# Side-chain changes in a minibinder against spore coat protein GerQ

The starting design was a helical minibinder of 93 residues, modelled against spore coat protein GerQ from Paenibacillus cellulosilyticus.

Target sequence: MGEAKRTIRRNEKRRRNRNRIRMMGYQRWLQSVRGNLATFYMTYPNNSQWNARSFTGVIVSTGKDHVVIQDEATGRTEMLLYRNLDYVTIDLIF

Starting design: NIEEQLKIALEFADSLSPDDPEVKKLLEFMGKKYEKYKKKNIKISDLKKISDTIREEFDKKFPDADSDIQMLFNMILFLMLLTLKAEIKEREQ

Predicted starting complex, target first:
Amino acid sequence: MGEAKRTIRRNEKRRRNRNRIRMMGYQRWLQSVRGNLATFYMTYPNNSQWNARSFTGVIVSTGKDHVVIQDEATGRTEMLLYRNLDYVTIDLIF
Amino acid sequence: NIEEQLKIALEFADSLSPDDPEVKKLLEFMGKKYEKYKKKNIKISDLKKISDTIREEFDKKFPDADSDIQMLFNMILFLMLLTLKAEIKEREQ
């Protein structure tokens, strides 16, 4: 019982540290690929697991917890939070 | 640049859980794809089809990939396509 609780706490601390390092990696990579057209696959928590959305735009800027993209069709800019980001695909322009 | 992209992808891979078998499996998969296409006489116009094909194969081989594996795949795929493009341009000079 005590061993299981200590193992769970240790795993949670490792998970929190991994999440912090992972988000730093997201910012660094997205900064390095600014100017590229990309699609961002997002999940927004609610009572339904089906609220997955995608956003396509040119990567304009990055911050500690977000990326800003510009929709080529409308010119609209959108701010996307890393905590809701599942992954990004980048289209290579030919 | 390609060197910067390689460093970023490697540092991200290192930041994931140590000894993650999915990371090793992904790196092997991507390495094999790079070697396959490096040996072919490909043109820049082929790169989109190559990208789409690799993504289809990734989806089949990694059906349960979490967001970290998905992100690492996309970092490495982008790096690979940049590298192939640079090699094609050099060959055409």

Binder helix 1 lay against the target helix carrying Arg22, Tyr26, Arg28 and Trp29. Helix 4 touched that same helix and ran along the target strand from Asp86 to Ile90, while helix 3 reached target Thr89 and the terminal Phe94.

All structures and binding outcomes here were computed, not measured. Each design was built on and compared with the best one so far, called the reference.

## Phe12 to Tyr and Lys48 to Glu

Binder Phe12, in helix 1, packed against target Arg22 and Tyr26, and Lys48, in helix 3, against target Phe94. The variant with Tyr12 and Glu48 was predicted to bind better and became the reference.

Tyr12 kept an aromatic ring against Tyr26, but Glu48 only grazed Phe94, and binder Asp68 no longer packed on target Arg22. These contacts did not explain the gain, and neither change could be credited alone.

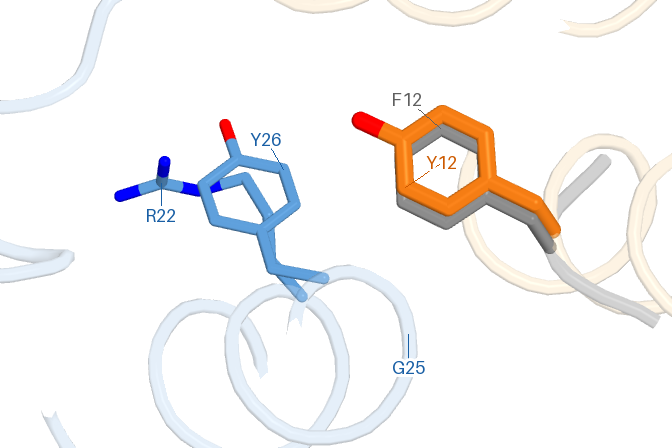
Phe12 to Tyr beside target Arg22, Gly25 and Tyr26, with the old side chain in gray, the new one in orange and target residues in blue. Throughout, dashed lines are the polar contacts of just the one model drawn; the text follows the consensus of the predictions, so the two can differ.

## Asn74 to Val

Binder Asn74, in helix 4, packed on target Val88 and Thr89 and hydrogen-bonded to the Val88 backbone. The computed verdict on valine was greatly reduced binding.

Val74 touched target Trp29 and Val88 but lost Thr89 and the hydrogen bond. A small polar amide probably suits the exposed edge of this strand better than a branched hydrocarbon.

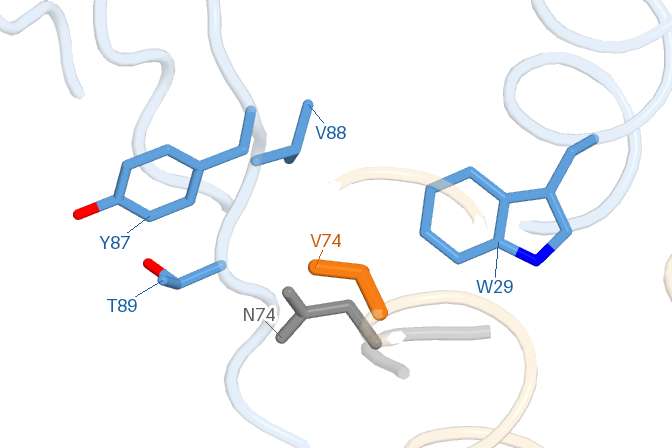
Asn74 to Val, with target Trp29, Tyr87, Val88 and Thr89.

## Lys7 to His

Binder Lys7, in helix 1, held its positive charge close to target Arg28. The model estimated that histidine left binding essentially unchanged.

His7 made little contact with Arg28. Removing the like charge brought no evident benefit, suggesting that the repulsion had been weak. Lys7 was retained.

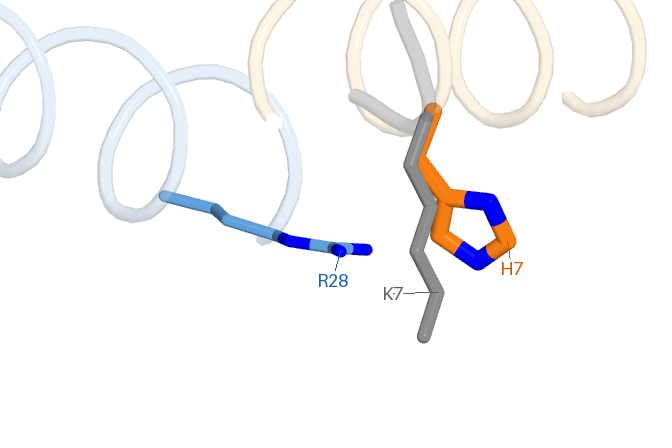
Lys7 to His, with target Arg28.

## Leu81 to Met

In the reference, binder Leu81 of helix 4 rested on target Phe94. Methionine tied with the reference in predicted binding.

Met81 reached target Leu92 as well as Phe94. Either hydrophobic side chain apparently served beside the target's tail, and Leu81 stayed.

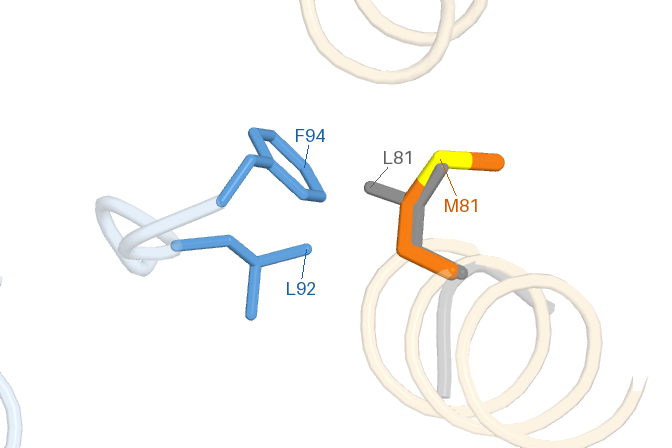
Leu81 to Met, with target Leu92 and Phe94.

## Gln5 to Lys

Binder Gln5, in helix 1, hydrogen-bonded to target Trp29 and Ser32. The lysine variant was predicted to bind better and was carried forward as the new reference.

Lys5 packed along target Trp29, Ser32 and Val33 and hydrogen-bonded to the Ser32 backbone. Binder Phe78 and Leu79 gained contact with Trp29, and Leu82 with target Leu92. Binder Met71 left Trp29, and Lys7 was no longer close to target Arg28. Lysine probably suited the site because its long aliphatic stem could cover a hydrophobic surface while its amine reached a backbone carbonyl.

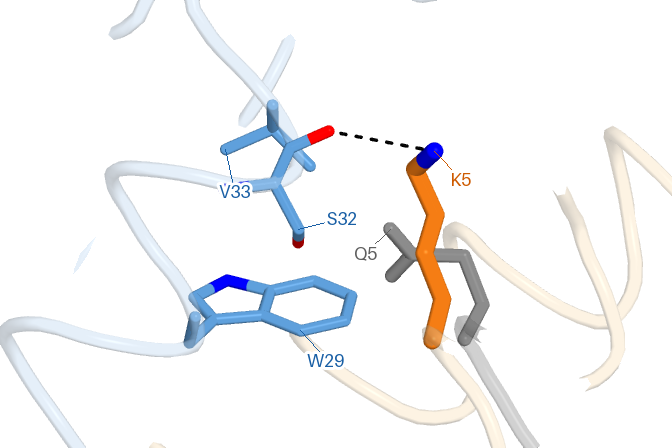
Gln5 to Lys, with target Trp29, Ser32 and Val33.

## Lys5 to Leu and Leu16 to Lys

Binder Lys5 supplied that packing and backbone bond, while Leu16, in the loop after helix 1, lay on target Arg22. With Leu5 and Lys16 together, the verdict was much weaker predicted binding.

Leu5 still touched target Trp29 and Ser32 but lost Val33 and the hydrogen bond. Lys16 left Arg22 and merely brushed target Arg18, and binder Met71 lost target Leu85. Either the missing polar tip or a charge replacing leucine near the arginines could have been responsible.

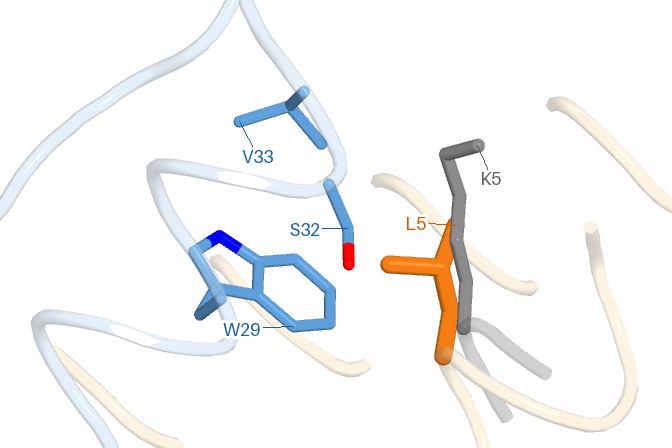
Lys5 to Leu, with target Trp29, Ser32 and Val33.

## Phe78 to Tyr

Binder Phe78, in helix 4, sat among target Trp29, Val33, Ile90 and Leu92. The model estimated no real change in binding with tyrosine.

Tyr78 kept the same partners, although binder Lys5 lost its packing on Trp29 and Arg55 lost target Thr89. The ring, common to both residues, appeared to be what this hydrophobic patch needed. Phe78 remained.

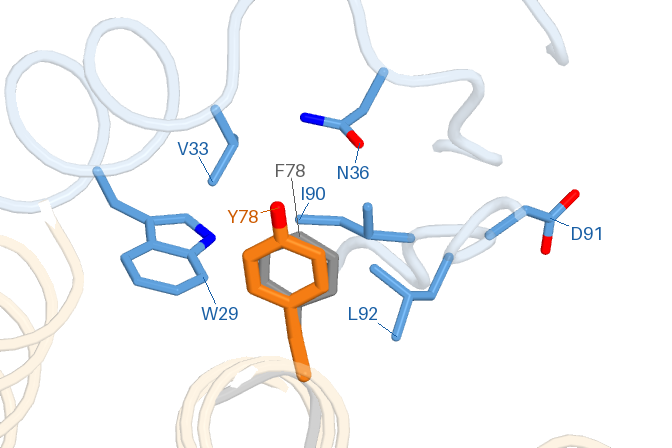
Phe78 to Tyr, with target Trp29, Val33, Asn36, Ile90, Asp91 and Leu92.

## Arg55 to Lys and Phe78 to Tyr

Binder Arg55, in helix 3, touched target Thr89, and Phe78 filled the patch just described. The design with Lys55 and Tyr78 was level with the reference in predicted binding and was not adopted.

Lys55 had no consistent target partner. Tyr78 kept its packing and this time hydrogen-bonded to target Asn36, while binder Lys5 again lost Trp29. As tyrosine alone had also been neutral, the Arg55 contact probably contributed little.

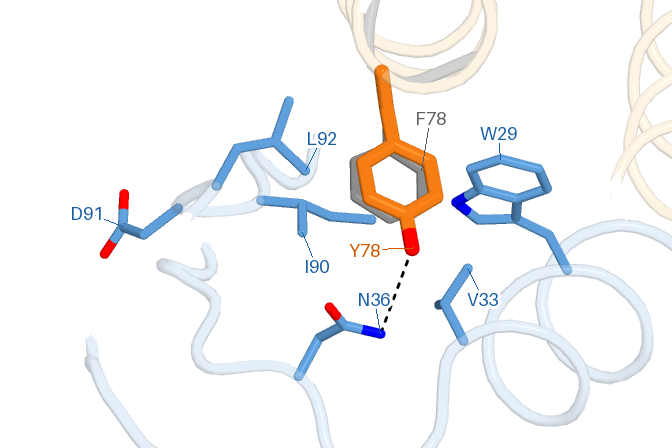
Phe78 to Tyr, with target Trp29, Val33, Asn36, Ile90, Asp91 and Leu92.

## Leu16 to Glu

Binder Leu16 packed from its loop onto target Arg22. The glutamate variant was predicted to bind far worse and was dropped.

The model could not place this binder on the target with confidence, so no new contacts could be assigned. Although glutamate might seem a natural partner for arginine, this result and the earlier Lys16 design suggested that hydrophobic packing, perhaps on the arginine's stem or within the binder, mattered more than charge.

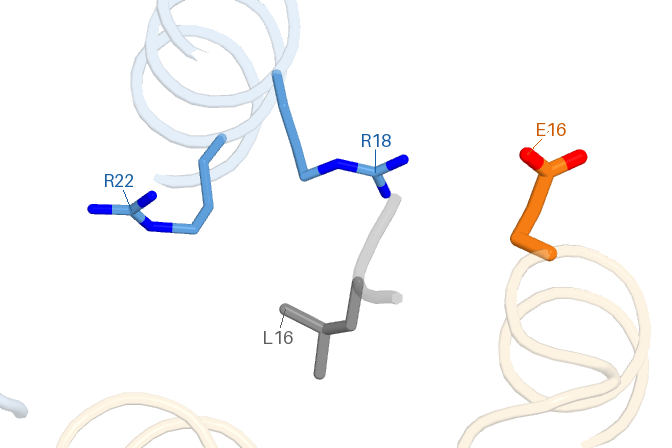
Leu16 to Glu, overlaid on the earlier design's pose, with target Arg18 and Arg22.

## Lys5 to Ile and Asp68 to Ser

Binder Lys5 lay along target Trp29, Ser32 and Val33, and Asp68, in helix 4, packed and formed a salt bridge with target Arg22. The computed verdict on Ile5 with Ser68 was sharply reduced binding.

Ile5 scarcely reached Trp29 and Ser32, and Ser68 scarcely reached target Arg18 and Arg22. Binder Ser15 gained target Ile21, but Tyr12, Met71 and Leu79 lost target Tyr26, Leu85 and Trp29, respectively. Losing both the backbone bond and the salt bridge plausibly loosened the interface, though their shares could not be separated.

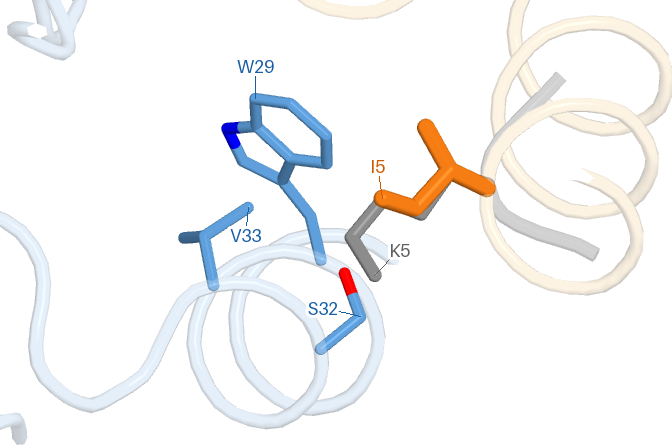
Lys5 to Ile, with target Trp29, Ser32 and Val33.

## Glu11 to Trp and Asn74 to Met

Binder Glu11, in helix 1, formed a salt bridge with target Arg28, and Asn74 packed on target Val88 and Thr89. The model estimated that Trp11 with Met74 greatly diminished binding.

Trp11 spread over target Met24, Gly25 and Arg28 but could not form the salt bridge, and Met74 kept only Thr89. Binder Tyr12 shifted from target Tyr26 to Gly25, and Asp68 gained a salt bridge with target Arg18. Binder Ser67 and Gln70 lost target Asp86 and Tyr87. The larger side chains may have displaced the binder from the strand, although neither was tested alone.

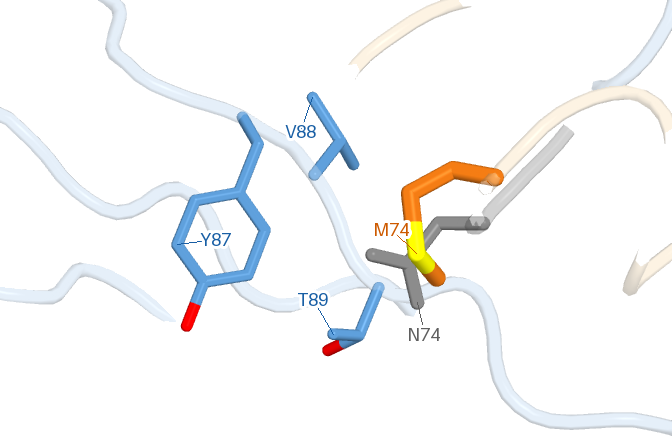
Asn74 to Met, with target Tyr87, Val88 and Thr89.

## Glu48 to Gln and Met75 to Leu

Binder Glu48 only grazed target Phe94, while Met75, in helix 4, packed on target Trp29. Against the design with Gln48 and Leu75, the reference held a large advantage in predicted binding.

Gln48 made no lasting contact. Leu75 still touched Trp29, but binder Lys5 and Leu79 no longer packed on it. Disturbance around this tryptophan was a likely cause, though the pair alone could not establish that.

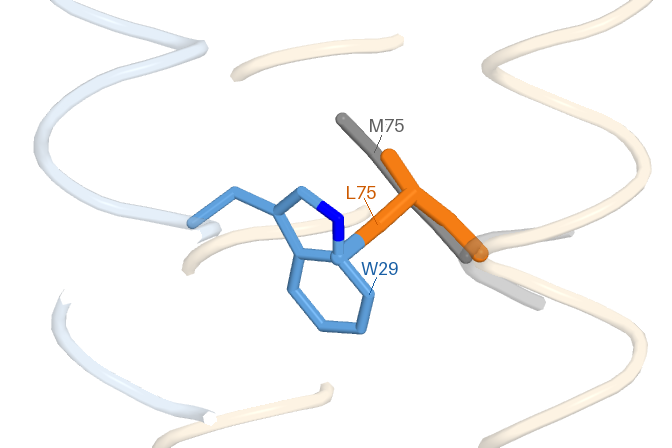
Met75 to Leu, with target Trp29.

## Gln70 to Asn

Binder Gln70, in helix 4, lay against target Tyr87. The asparagine variant was predicted to bind worse and was discarded.

Asn70 kept Tyr87 and added a hydrogen bond to the backbone of target Asp86, while binder Tyr12 gained target Gly25. The added contacts did not account for the decline. Possibly the shorter side chain covered the ring less well, or asparagine's low helix propensity was costly.

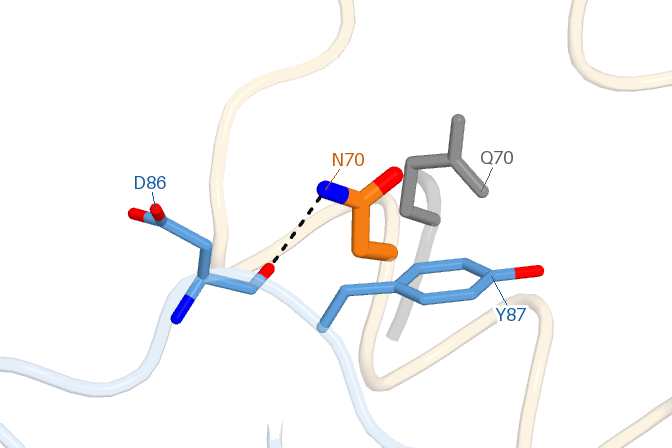
Gln70 to Asn, with target Asp86 and Tyr87.

## Met75 to Leu

Binder Met75, packed on target Trp29, was next changed by itself. The verdict on leucine was a large loss of predicted binding.

Leu75 remained on Trp29, and binder Phe78 gained target Asn36. However, binder Lys5 lost its packing on Trp29 and Val33, and Arg55 lost target Thr89. This change was thus sufficient to explain the earlier paired result. Flexible, unbranched methionine probably fitted against the indole in a way that branched leucine could not.

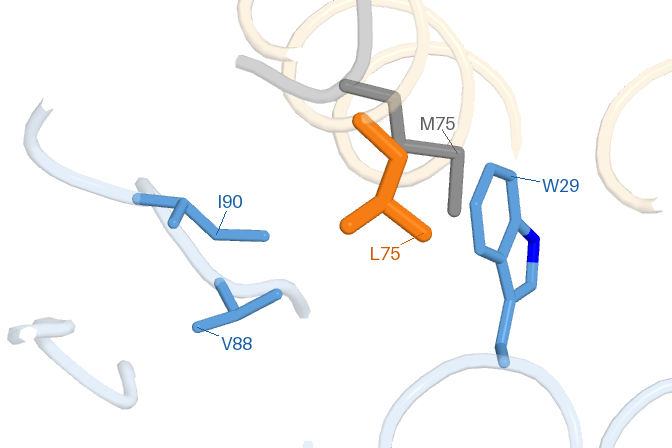
Met75 to Leu, with target Trp29, Val88 and Ile90.

## Gln70 to Leu

Binder Gln70 rested on the ring of target Tyr87. By the model's estimate, leucine made little difference to binding, and Gln70 was kept.

Leu70 also packed on Tyr87, while binder Arg55 lost target Thr89. Glutamine and leucine both offer more aliphatic surface and favor helices more than asparagine does, which may explain why only asparagine fell short.

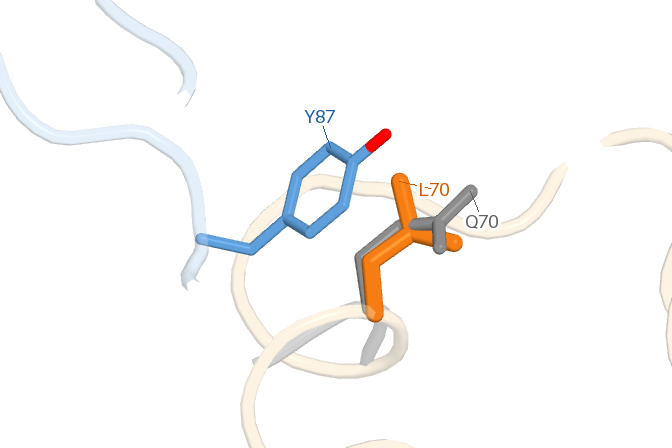
Gln70 to Leu, with target Tyr87.

## Ile8 to Ser

Binder Ile8, in helix 1, packed on target Arg28 and Trp29. Compared with the serine variant, the reference had the advantage in predicted binding.

Ser8 still touched both and hydrogen-bonded to the Trp29 backbone. Binder Ser15 gained target Ile21, and Arg55 lost target Thr89. The new bond apparently did not repay the loss of hydrophobic bulk.

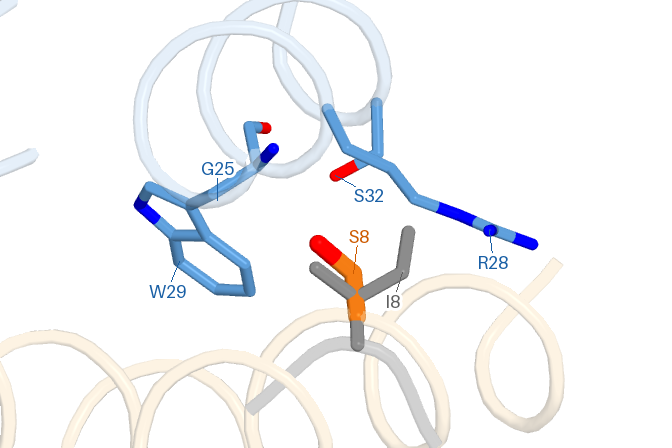
Ile8 to Ser, with target Gly25, Arg28, Trp29 and Ser32.

## The final design and what the target favors

The best design carried Gln5 to Lys, Phe12 to Tyr and Lys48 to Glu. It had a confidently modelled interface and was predicted to bind far better than the start.

Final design: NIEEKLKIALEYADSLSPDDPEVKKLLEFMGKKYEKYKKKNIKISDLEKISDTIREEFDKKFPDADSDIQMLFNMILFLMLLTLKAEIKEREQ

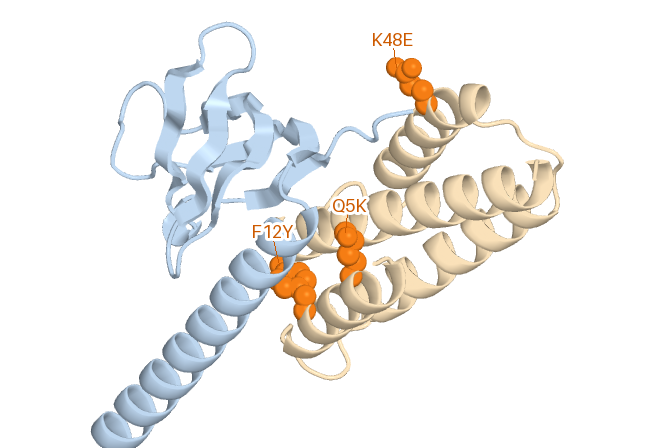
The final complex, with the target in pale blue, the binder in pale orange and the side chains that differ from the start as orange spheres.

The predictions favored close packing around target Trp29. At binder position 5 they favored lysine, with its long stem and a tip that bonded to the Ser32 backbone. They also favored hydrophobic bulk at 8 and methionine at 75, with either phenylalanine or tyrosine at 78. Along the target strand, they preferred asparagine at binder position 74 and glutamine or leucine at 70.

Beside target Arg22, leucine was favored at binder position 16. The salt bridges from binder Asp68 to Arg22 and from Glu11 to target Arg28 appeared worth keeping, although each was removed only alongside another change. Binder positions 7, 55 and 81 tolerated the substitutions tried.

The predictions argued against a charge at 16, hydrophobic replacements at 74, leucine at 75, and shorter polar side chains at 8 and 70, even when these added a hydrogen bond. With less certainty, they also disfavored branched hydrophobic residues at 5.